Target, cytokinin riboside 5'-monophosphate phosphoribohydrolase: MGSLQHVAVFTGSSVGHAPAYGDAAESFGRDLAEAGVGIVFGGGRVGLMGRLADGALAGGGQVHGVMPRSLVDREIAHKGLTKLQIVGTMHERKAAMAAAADAFVALPGGAGTLEELFEAWTWQQLGLHDKPVALLDVDGFWKPLVRMVDHMVSTGFLAGSFRDALLVVPDAAALLAAVGAWQPPRHKWSRPEAGRLGPAPPADGWPRR

Starting binder: MSSEAERLFRLAMDLIEDATPEERALIEQALRNGYDKMIYERFKNGSITFTFYDKDGSKIILKDKNGNVIAEDKR

Here is the predicted structure of the unmutated complex.
């Protein structure tokens, strides 16, 4: 718990169809910042990314964006960033975010948010990191996913220990409490030596394929 | 300057606010020279760094809290 300094946040470039999503993103960023926790995210100023960053800045927090060179114009970088890392590829973006963070949190979003979430969560299941992965459940946005994950457990495609390790929280205070009590999952299968996915992992935390 | 480098330059100028001609020239040159990774950081004391990494090392452009600009190669 004493080492939680940065949270990587995955979220969408839109605000969705309800003000609750943007309001929650802004409050989440502000509350993390007020607790002394910095954010690492995609760096944009549109959609929930922008609301999150605005909240973190309002709370006096560190706001660390990671952007591929080719996407700087499309993602319209937030001008209030306290740190910006420009990388060459999307794979480098994900690796840099993972290396900079002590935990991962998905806010509401689309398929790209799900891709990022499942990569971080799958890497935890494989033992490639021991960092918590959480869902910020704004007005039940994540309930359909949790139901699908529970179905994977009941049908034998996901060990219950990995489901138990996935945090579902309503706000920053609950996240901080849950991370403080969190332990990496254990599973006999999760530690076979055959779990290498390619060349030796780079120092920035994500193996390349 | 390429359109990608031009966009990054405009972003850098927005992040710094009121960049001096010396800062502008140093950052523009670094962006033209190419890099694998760039890190901008603003510290709580108001100082700023741009660090450009490549396979051979890094180049750092520092504006300290008093506005003094220093560029340094670390290879």
């Amino acid at each position: 718990m004493g080492s939680l300094q940065h949270v990587a946040v995955f979220t969408g470039s839109s605000v969705g169809h309800a003000p609750a999503y943007g309001d929650a993103a802004e409050s989440f960023g502000r509350d993390l910042a007020e607790a002394g926790v910095g954010i690492v995210f995609g760096g944009g100023r549109v959609g929930l990314m922008g609301r999150l960053a605005d909240g973190a800045l309002a709370g006096g927090g560190q706001v660390h964006g990671v952007m591929p060179r080719s996407l700087v114009d499309r993602e319209i970088a937030h001008k209030g960033l306290t740190k910006l890392q420009i990388v060459g590829t999307m794979h480098e973006r994900k690796a840099a975010m993972a290396a900079a963070a002590d935990a991962f949190v998905a806010l509401p979003g689309g398929a790209g948010t799900l891709e990022e979430l499942f990569e971080a969560w799958t890497w935890q299941q494989l033992g490639l990191h021991d960092k918590p992965v959480a869902l910020l459940d704004v007005d039940g946005f994540w309930k359909p996913l949790v139901r699908m994950v529970d179905h994977m457990v009941s049908t034998g495609f996901l060990a219950g220990s990995f489901r138990d390790a996935l945090l579902v929280v309503p706000d920053a205070a609950a996240l901080l409490a849950a991370v403080g009590a969190w332990q990496p999952p254990r599973h006999k299968w999760s530690r076979p030596e055959a779990g290498r996915l390619g060349p030796a992992p780079p120092a920035d935390g994500w193996p390349r394929r | 300057m390429s359109s990608e480098a031009e966009r990054l330059f405009r972003l850098a100028m927005d992040l710094i606010e009121d960049a001096t001609p010396e800062e502008r020239a140093l950052i523009e040159q670094a962006l033209r020279n190419g890099y694998d990774k760039m890190i901008y950081e603003r510290f709580k004391n108001g100082s700023i760094t741009f660090t450009f990494y490549d396979k051979d090392g890094s180049k750092i452009i520092l504006k300290d809290k008093n506005g003094n600009v220093i560029a340094e190669d670390k290879r």

All structures and binding effects described here were computed, and none was measured.

## Design 1

L11→M/E41→Q changed a first-helix leucine touching target A77 and L84, and a first-strand glutamate against target K83. The predicted effect on binding was neutral, so the starting binder remained the current lead. M11 additionally reached target V72 and I86, while Q41 stayed against K83. Both substitutions roughly preserved size, which may explain the tolerance.

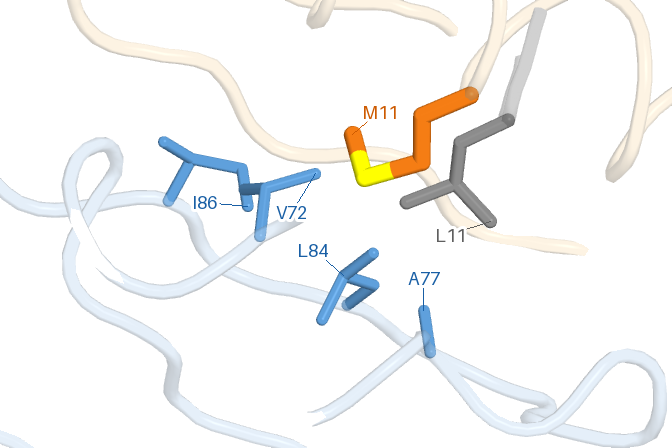
L11→M beside target V72, A77, L84 and I86, with the old side chain gray, the new one orange and target residues blue. These views use one predicted model apiece and draw its polar contacts as dashes; the text goes by what most predictions agree on, which may be fewer bonds.

## Design 2

R7→L/K59→F replaced a helix arginine lying against target D73 and a third-strand lysine with no steady target contact. This binder was predicted to engage the target more tightly and became the current lead. L7 still touched D73, F59 stayed off the interface, and binder E41 gained a salt bridge to target K83. That bridge may have helped, but neither substitution could be credited alone.

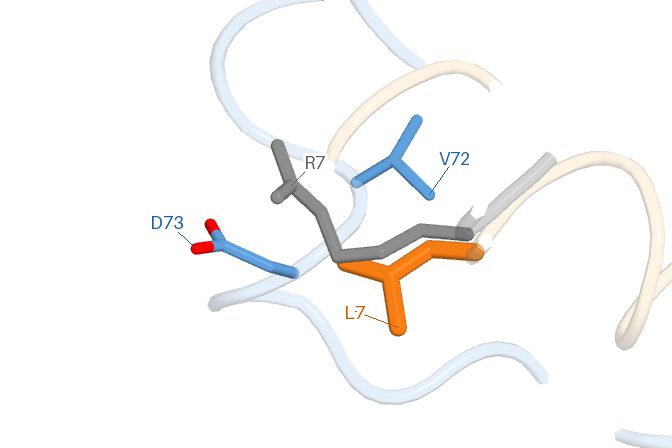
R7→L beside target V72 and D73.

## Design 3

Y40→L/N66→D altered a loop asparagine off the interface and a strand tyrosine that packed against target K83 and L84, sharing a backbone hydrogen bond with L84. The variant was computed to be affinity-lowering and was dropped. L40 kept the hydrogen bond but lost the packing, while D66 made no steady contact. Leucine probably could not cover the same surface as the ring.

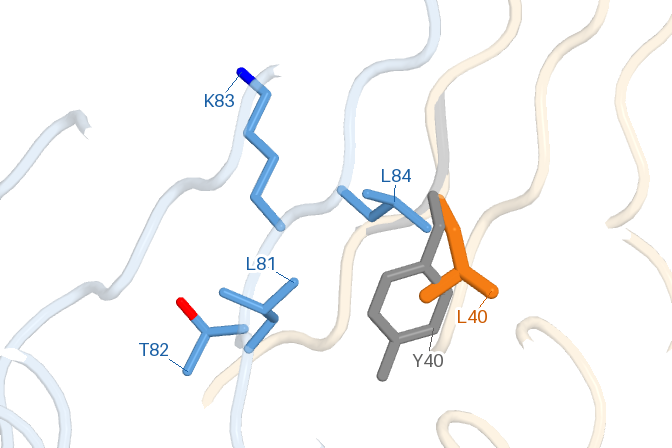
Y40→L beside target L81, T82, K83 and L84.

## Design 4

D14→G removed a helix side chain that formed a salt bridge with target K79. Predicted affinity fell below the current lead's. G14 had no steady target contact. The lost charge pair may have mattered, but so may glycine's tendency to destabilize helices.

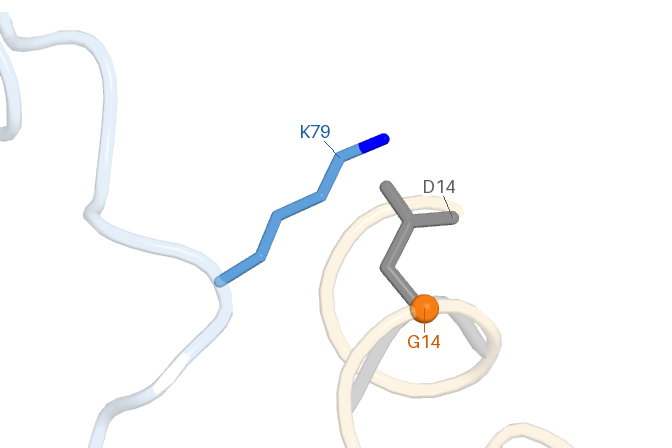
D14→G beside target K79.

## Design 5

In E4→R/L11→F, the outgoing helix glutamate had a salt bridge to target R69, and the leucine touched target A77 and L84. Binding was expected to be far weaker than the current lead's. R4 hydrogen-bonded to the R69 backbone but lost the bridge, and F11 kept leucine's partners. Placing two arginines together was plausibly costly, and the rigid ring may also have fitted poorly.

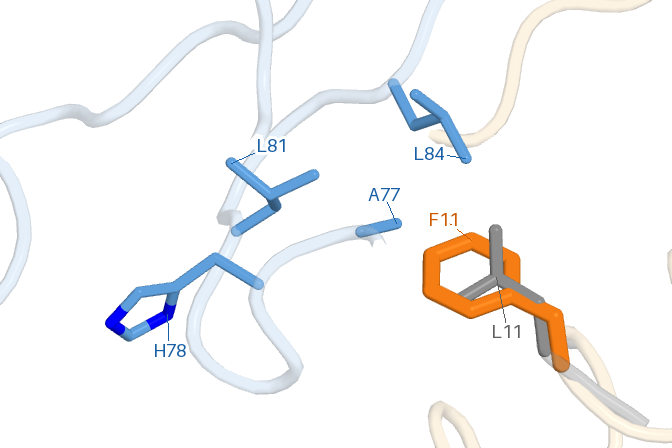
L11→F beside target A77, H78, L81 and L84.

## Design 6

E4→Y/E41→D changed two glutamates, salt-bridged to target R69 and K83 respectively. The modelled effect was a reduction in binding relative to the current lead. The shorter D41 preserved its bridge, whereas Y4 merely rested against R69, and binder K37 lost contact with target V87. Removing the negative charge near R69 was one possible cause.

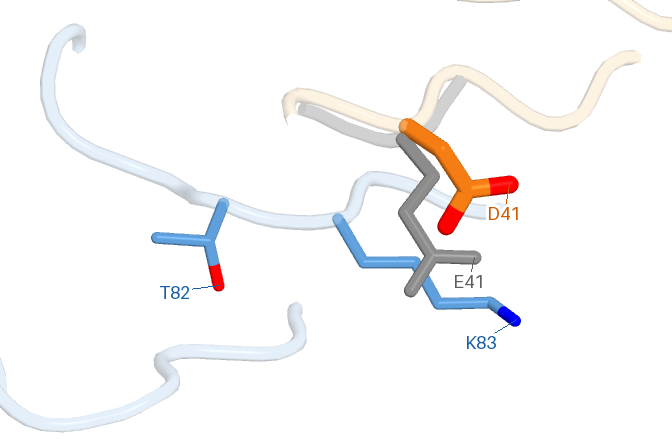
E41→D beside target T82 and K83.

## Design 7

L15→F/I39→V replaced a helix leucine touching target K79 and a strand isoleucine touching target K83 and Q85. This binder was predicted to hold the target more tightly and became the current lead. V39 kept the same partners, while F15 added target L81 and L84. The ring's wider hydrophobic contact was the likelier source of the gain, although it was not tested alone.

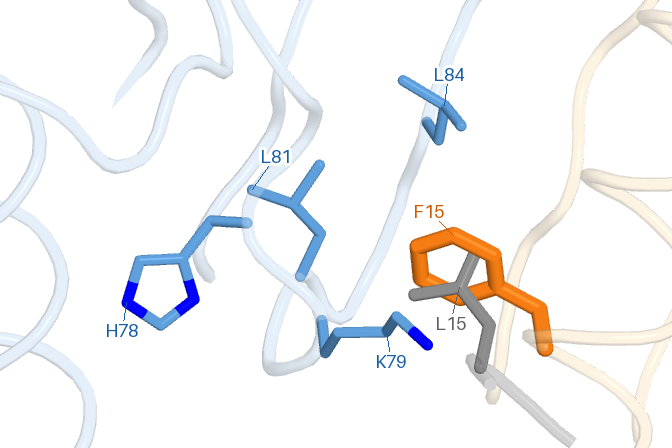
L15→F beside target H78, K79, L81 and L84.

## Design 8

F15→M/Y40→R removed two rings, F15 against target K79, L81 and L84, and Y40 against L84. The variant was computed to be strongly affinity-lowering. M15 made no steady contact, and binder D14 lost its bridge to K79. R40 kept the L84 contacts and hydrogen-bonded to the L81 backbone, but that probably could not repay the loss of aromatic cover over these target leucines.

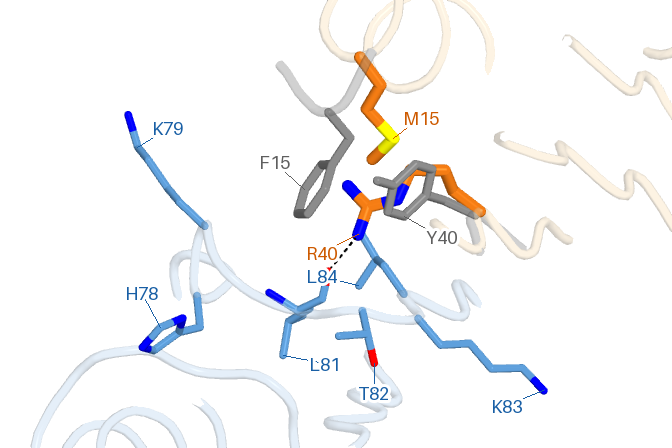
Y40→R/F15→M beside target K79, L81, K83 and L84.

## Design 9

L8→F/Y40→L changed a helix leucine touching target I86 and the tyrosine against target L84. Predicted affinity was lower than the current lead's. F8 added target R69 and V72, and binder R42 gained a hydrogen bond to the target L81 backbone. However, binder F15 lost target K79, and L40 again kept only its backbone bond, supporting the inference that position 40 benefited from a ring.

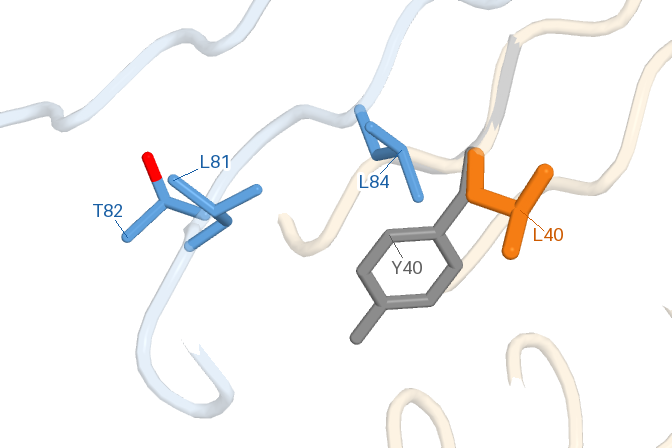
Y40→L beside target L81, T82 and L84.

## Design 10

Before E4→Y/F15→Y, the glutamate simply packed against target R69, and the phenylalanine against target K79, L81 and L84. We would expect weaker binding from this variant than from the current lead. Both tyrosines kept those partners, and Y15 hydrogen-bonded to the target H78 backbone, but binder D36 lost its backbone hydrogen bond to R69. Disturbance around R69 or the cost of burying a hydroxyl could have been responsible.

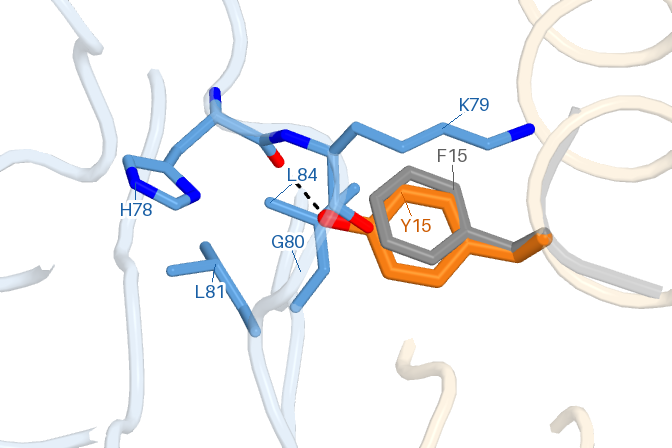
F15→Y beside target H78, K79, L81 and L84.

## Design 11

F9→M changed a first-helix residue with no steady target contact. The computed effect was reduced binding, so the current lead stood. M9 made no steady contact either, leaving the result unexplained by the interface. The ring may have supported the binder's own fold.

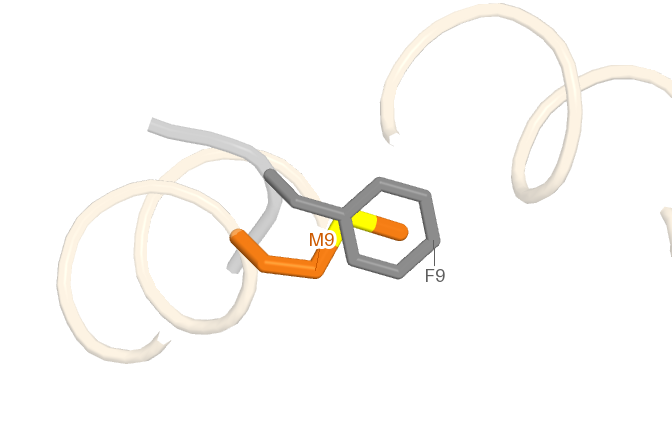
F9→M, with no target residue close enough to draw.

## Design 12

L11→Y/D14→Q replaced the leucine, by then against target V72 and I86, and the aspartate paired with target K79. This binder was predicted to engage the target far less tightly than the current lead. Y11 added target A77 and L84 and hydrogen-bonded to the backbones of target V72 and E75, while Q14 only grazed A77 and K79. An oversized ring, the missing charge or both may have outweighed the extra contacts.

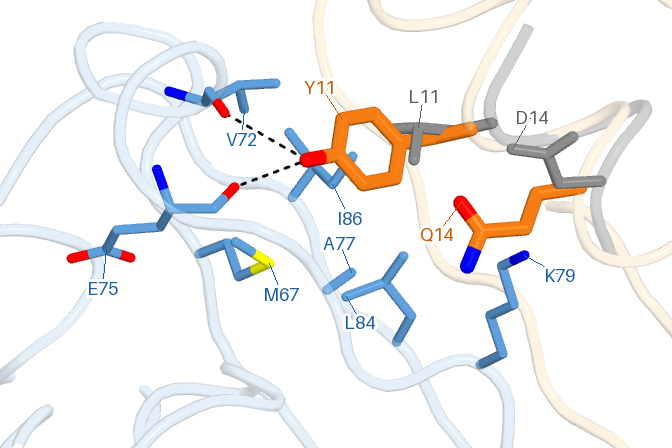
L11→Y/D14→Q beside target V72, E75, A77, K79, L84 and I86.

## Design 13

K37→E reversed the charge of a strand residue that touched target V87 and formed a salt bridge with target E92. The variant was computed to be roughly affinity-preserving and was not carried forward. E37 kept V87 and hydrogen-bonded to target Q85, perhaps offsetting the lost bridge. Binder D14 also lost its bridge to target K79, suggesting that neither pair was essential.

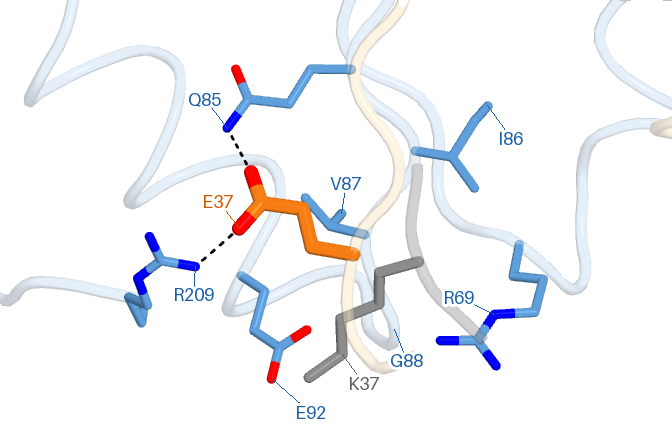
K37→E beside target Q85, V87 and E92.

## Design 14

L11→W/K37→R enlarged the leucine against target V72 and I86 and the lysine against target V87 and E92. Predicted affinity was below the current lead's. W11 added target L84 and a hydrogen bond to the V72 backbone, while R37 kept the E92 bridge but approached the like-charged target R69. Neighboring contacts shifted, with binder E4 losing R69 and F15 losing target L81. Tryptophan's bulk may have displaced the helix, possibly compounded by repulsion.

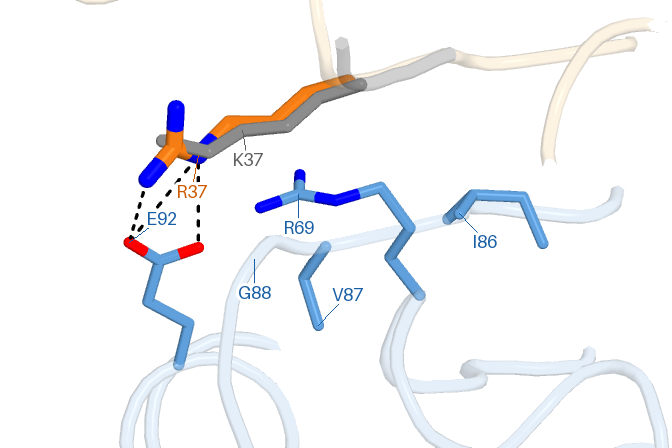
K37→R beside target R69, V87, G88 and E92.

## Design 15

L11→I/V39→F changed the same leucine, against target V72 and I86, and the valine against target K83 and Q85. Binding was expected to be about on par with the current lead's, which was retained. I11 kept leucine's partners, and F39 added target H64. Binder Y53 gained a hydrogen bond to Q85, while D14 lost its bridge to target K79. Position 11 seemed again to tolerate a similarly sized replacement.

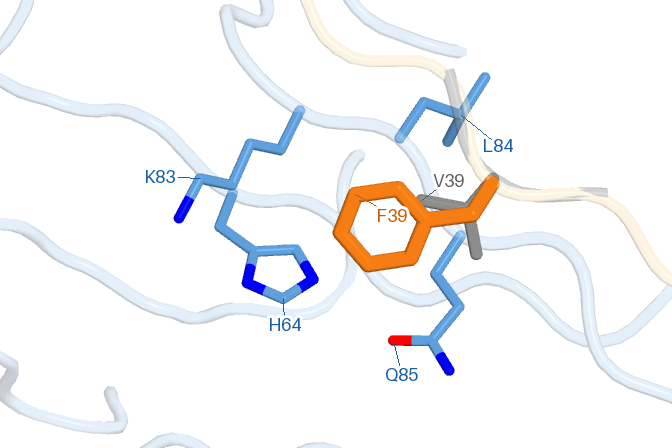
V39→F beside target H64, K83, L84 and Q85.

## Design 16

V39→I restored the original residue where valine touched target K83 and Q85. The predicted effect was an improvement, and this became the current lead. I39 had the same partners, and binder Y53 hydrogen-bonded to Q85. That bond had also appeared in design 15 without a net gain, so isoleucine's extra carbon may have contributed a closer fit. In hindsight, this also pointed to F15 as the helpful substitution in design 7.

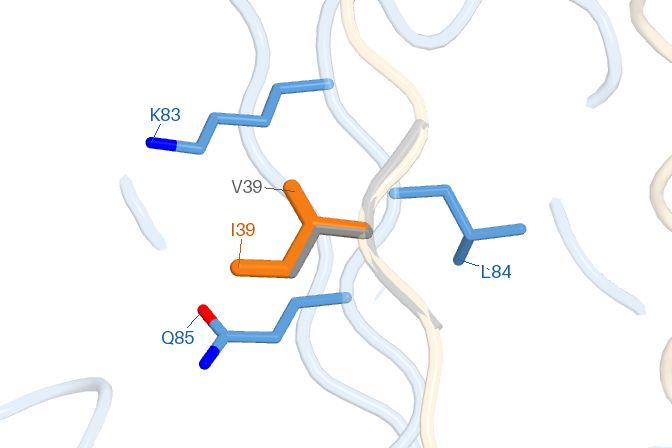
V39→I beside target K83, L84 and Q85.

## What the target wants

Design 16 was the best overall, carrying R7→L/L15→F/K59→F, and was predicted to bind far better than the starting binder.

Final sequence: MSSEAELLFRLAMDFIEDATPEERALIEQALRNGYDKMIYERFKNGSITFTFYDKDGSFIILKDKNGNVIAEDKR

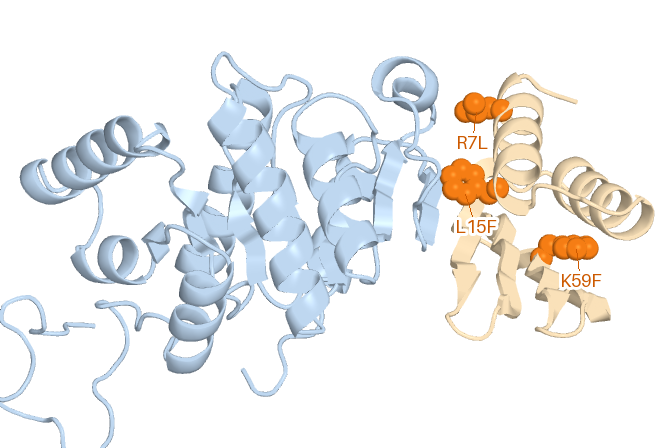
The final complex, with the target pale blue, the binder pale orange and side chains that differ from the start as orange spheres.

The predictions favored a binder that paired a strand with the target's and laid a helix alongside. Backbone hydrogen bonds joined binder M38, Y40 and R42 to target I86, L84 and T82. Along that strand, the preferred side chains were isoleucine at 39 and tyrosine at 40. On the helix, they were phenylalanine at 15, covering target L81 and L84, and medium-sized, nonaromatic hydrophobic residues at 7, 8 and 11, against target V72 and I86.

Around this core, the predictions supported keeping glutamate at 4 near target R69, and aspartate at 14, though its bridge to target K79 was absent from the final model. Position 37 tolerated either charge. Designs fared worse with glycine at 14, methionine at 9, a ring at 11, or replacements for E4, F15 or Y40, although all but the first two were tested only in pairs. Extra contacts alone did not guarantee better predicted binding.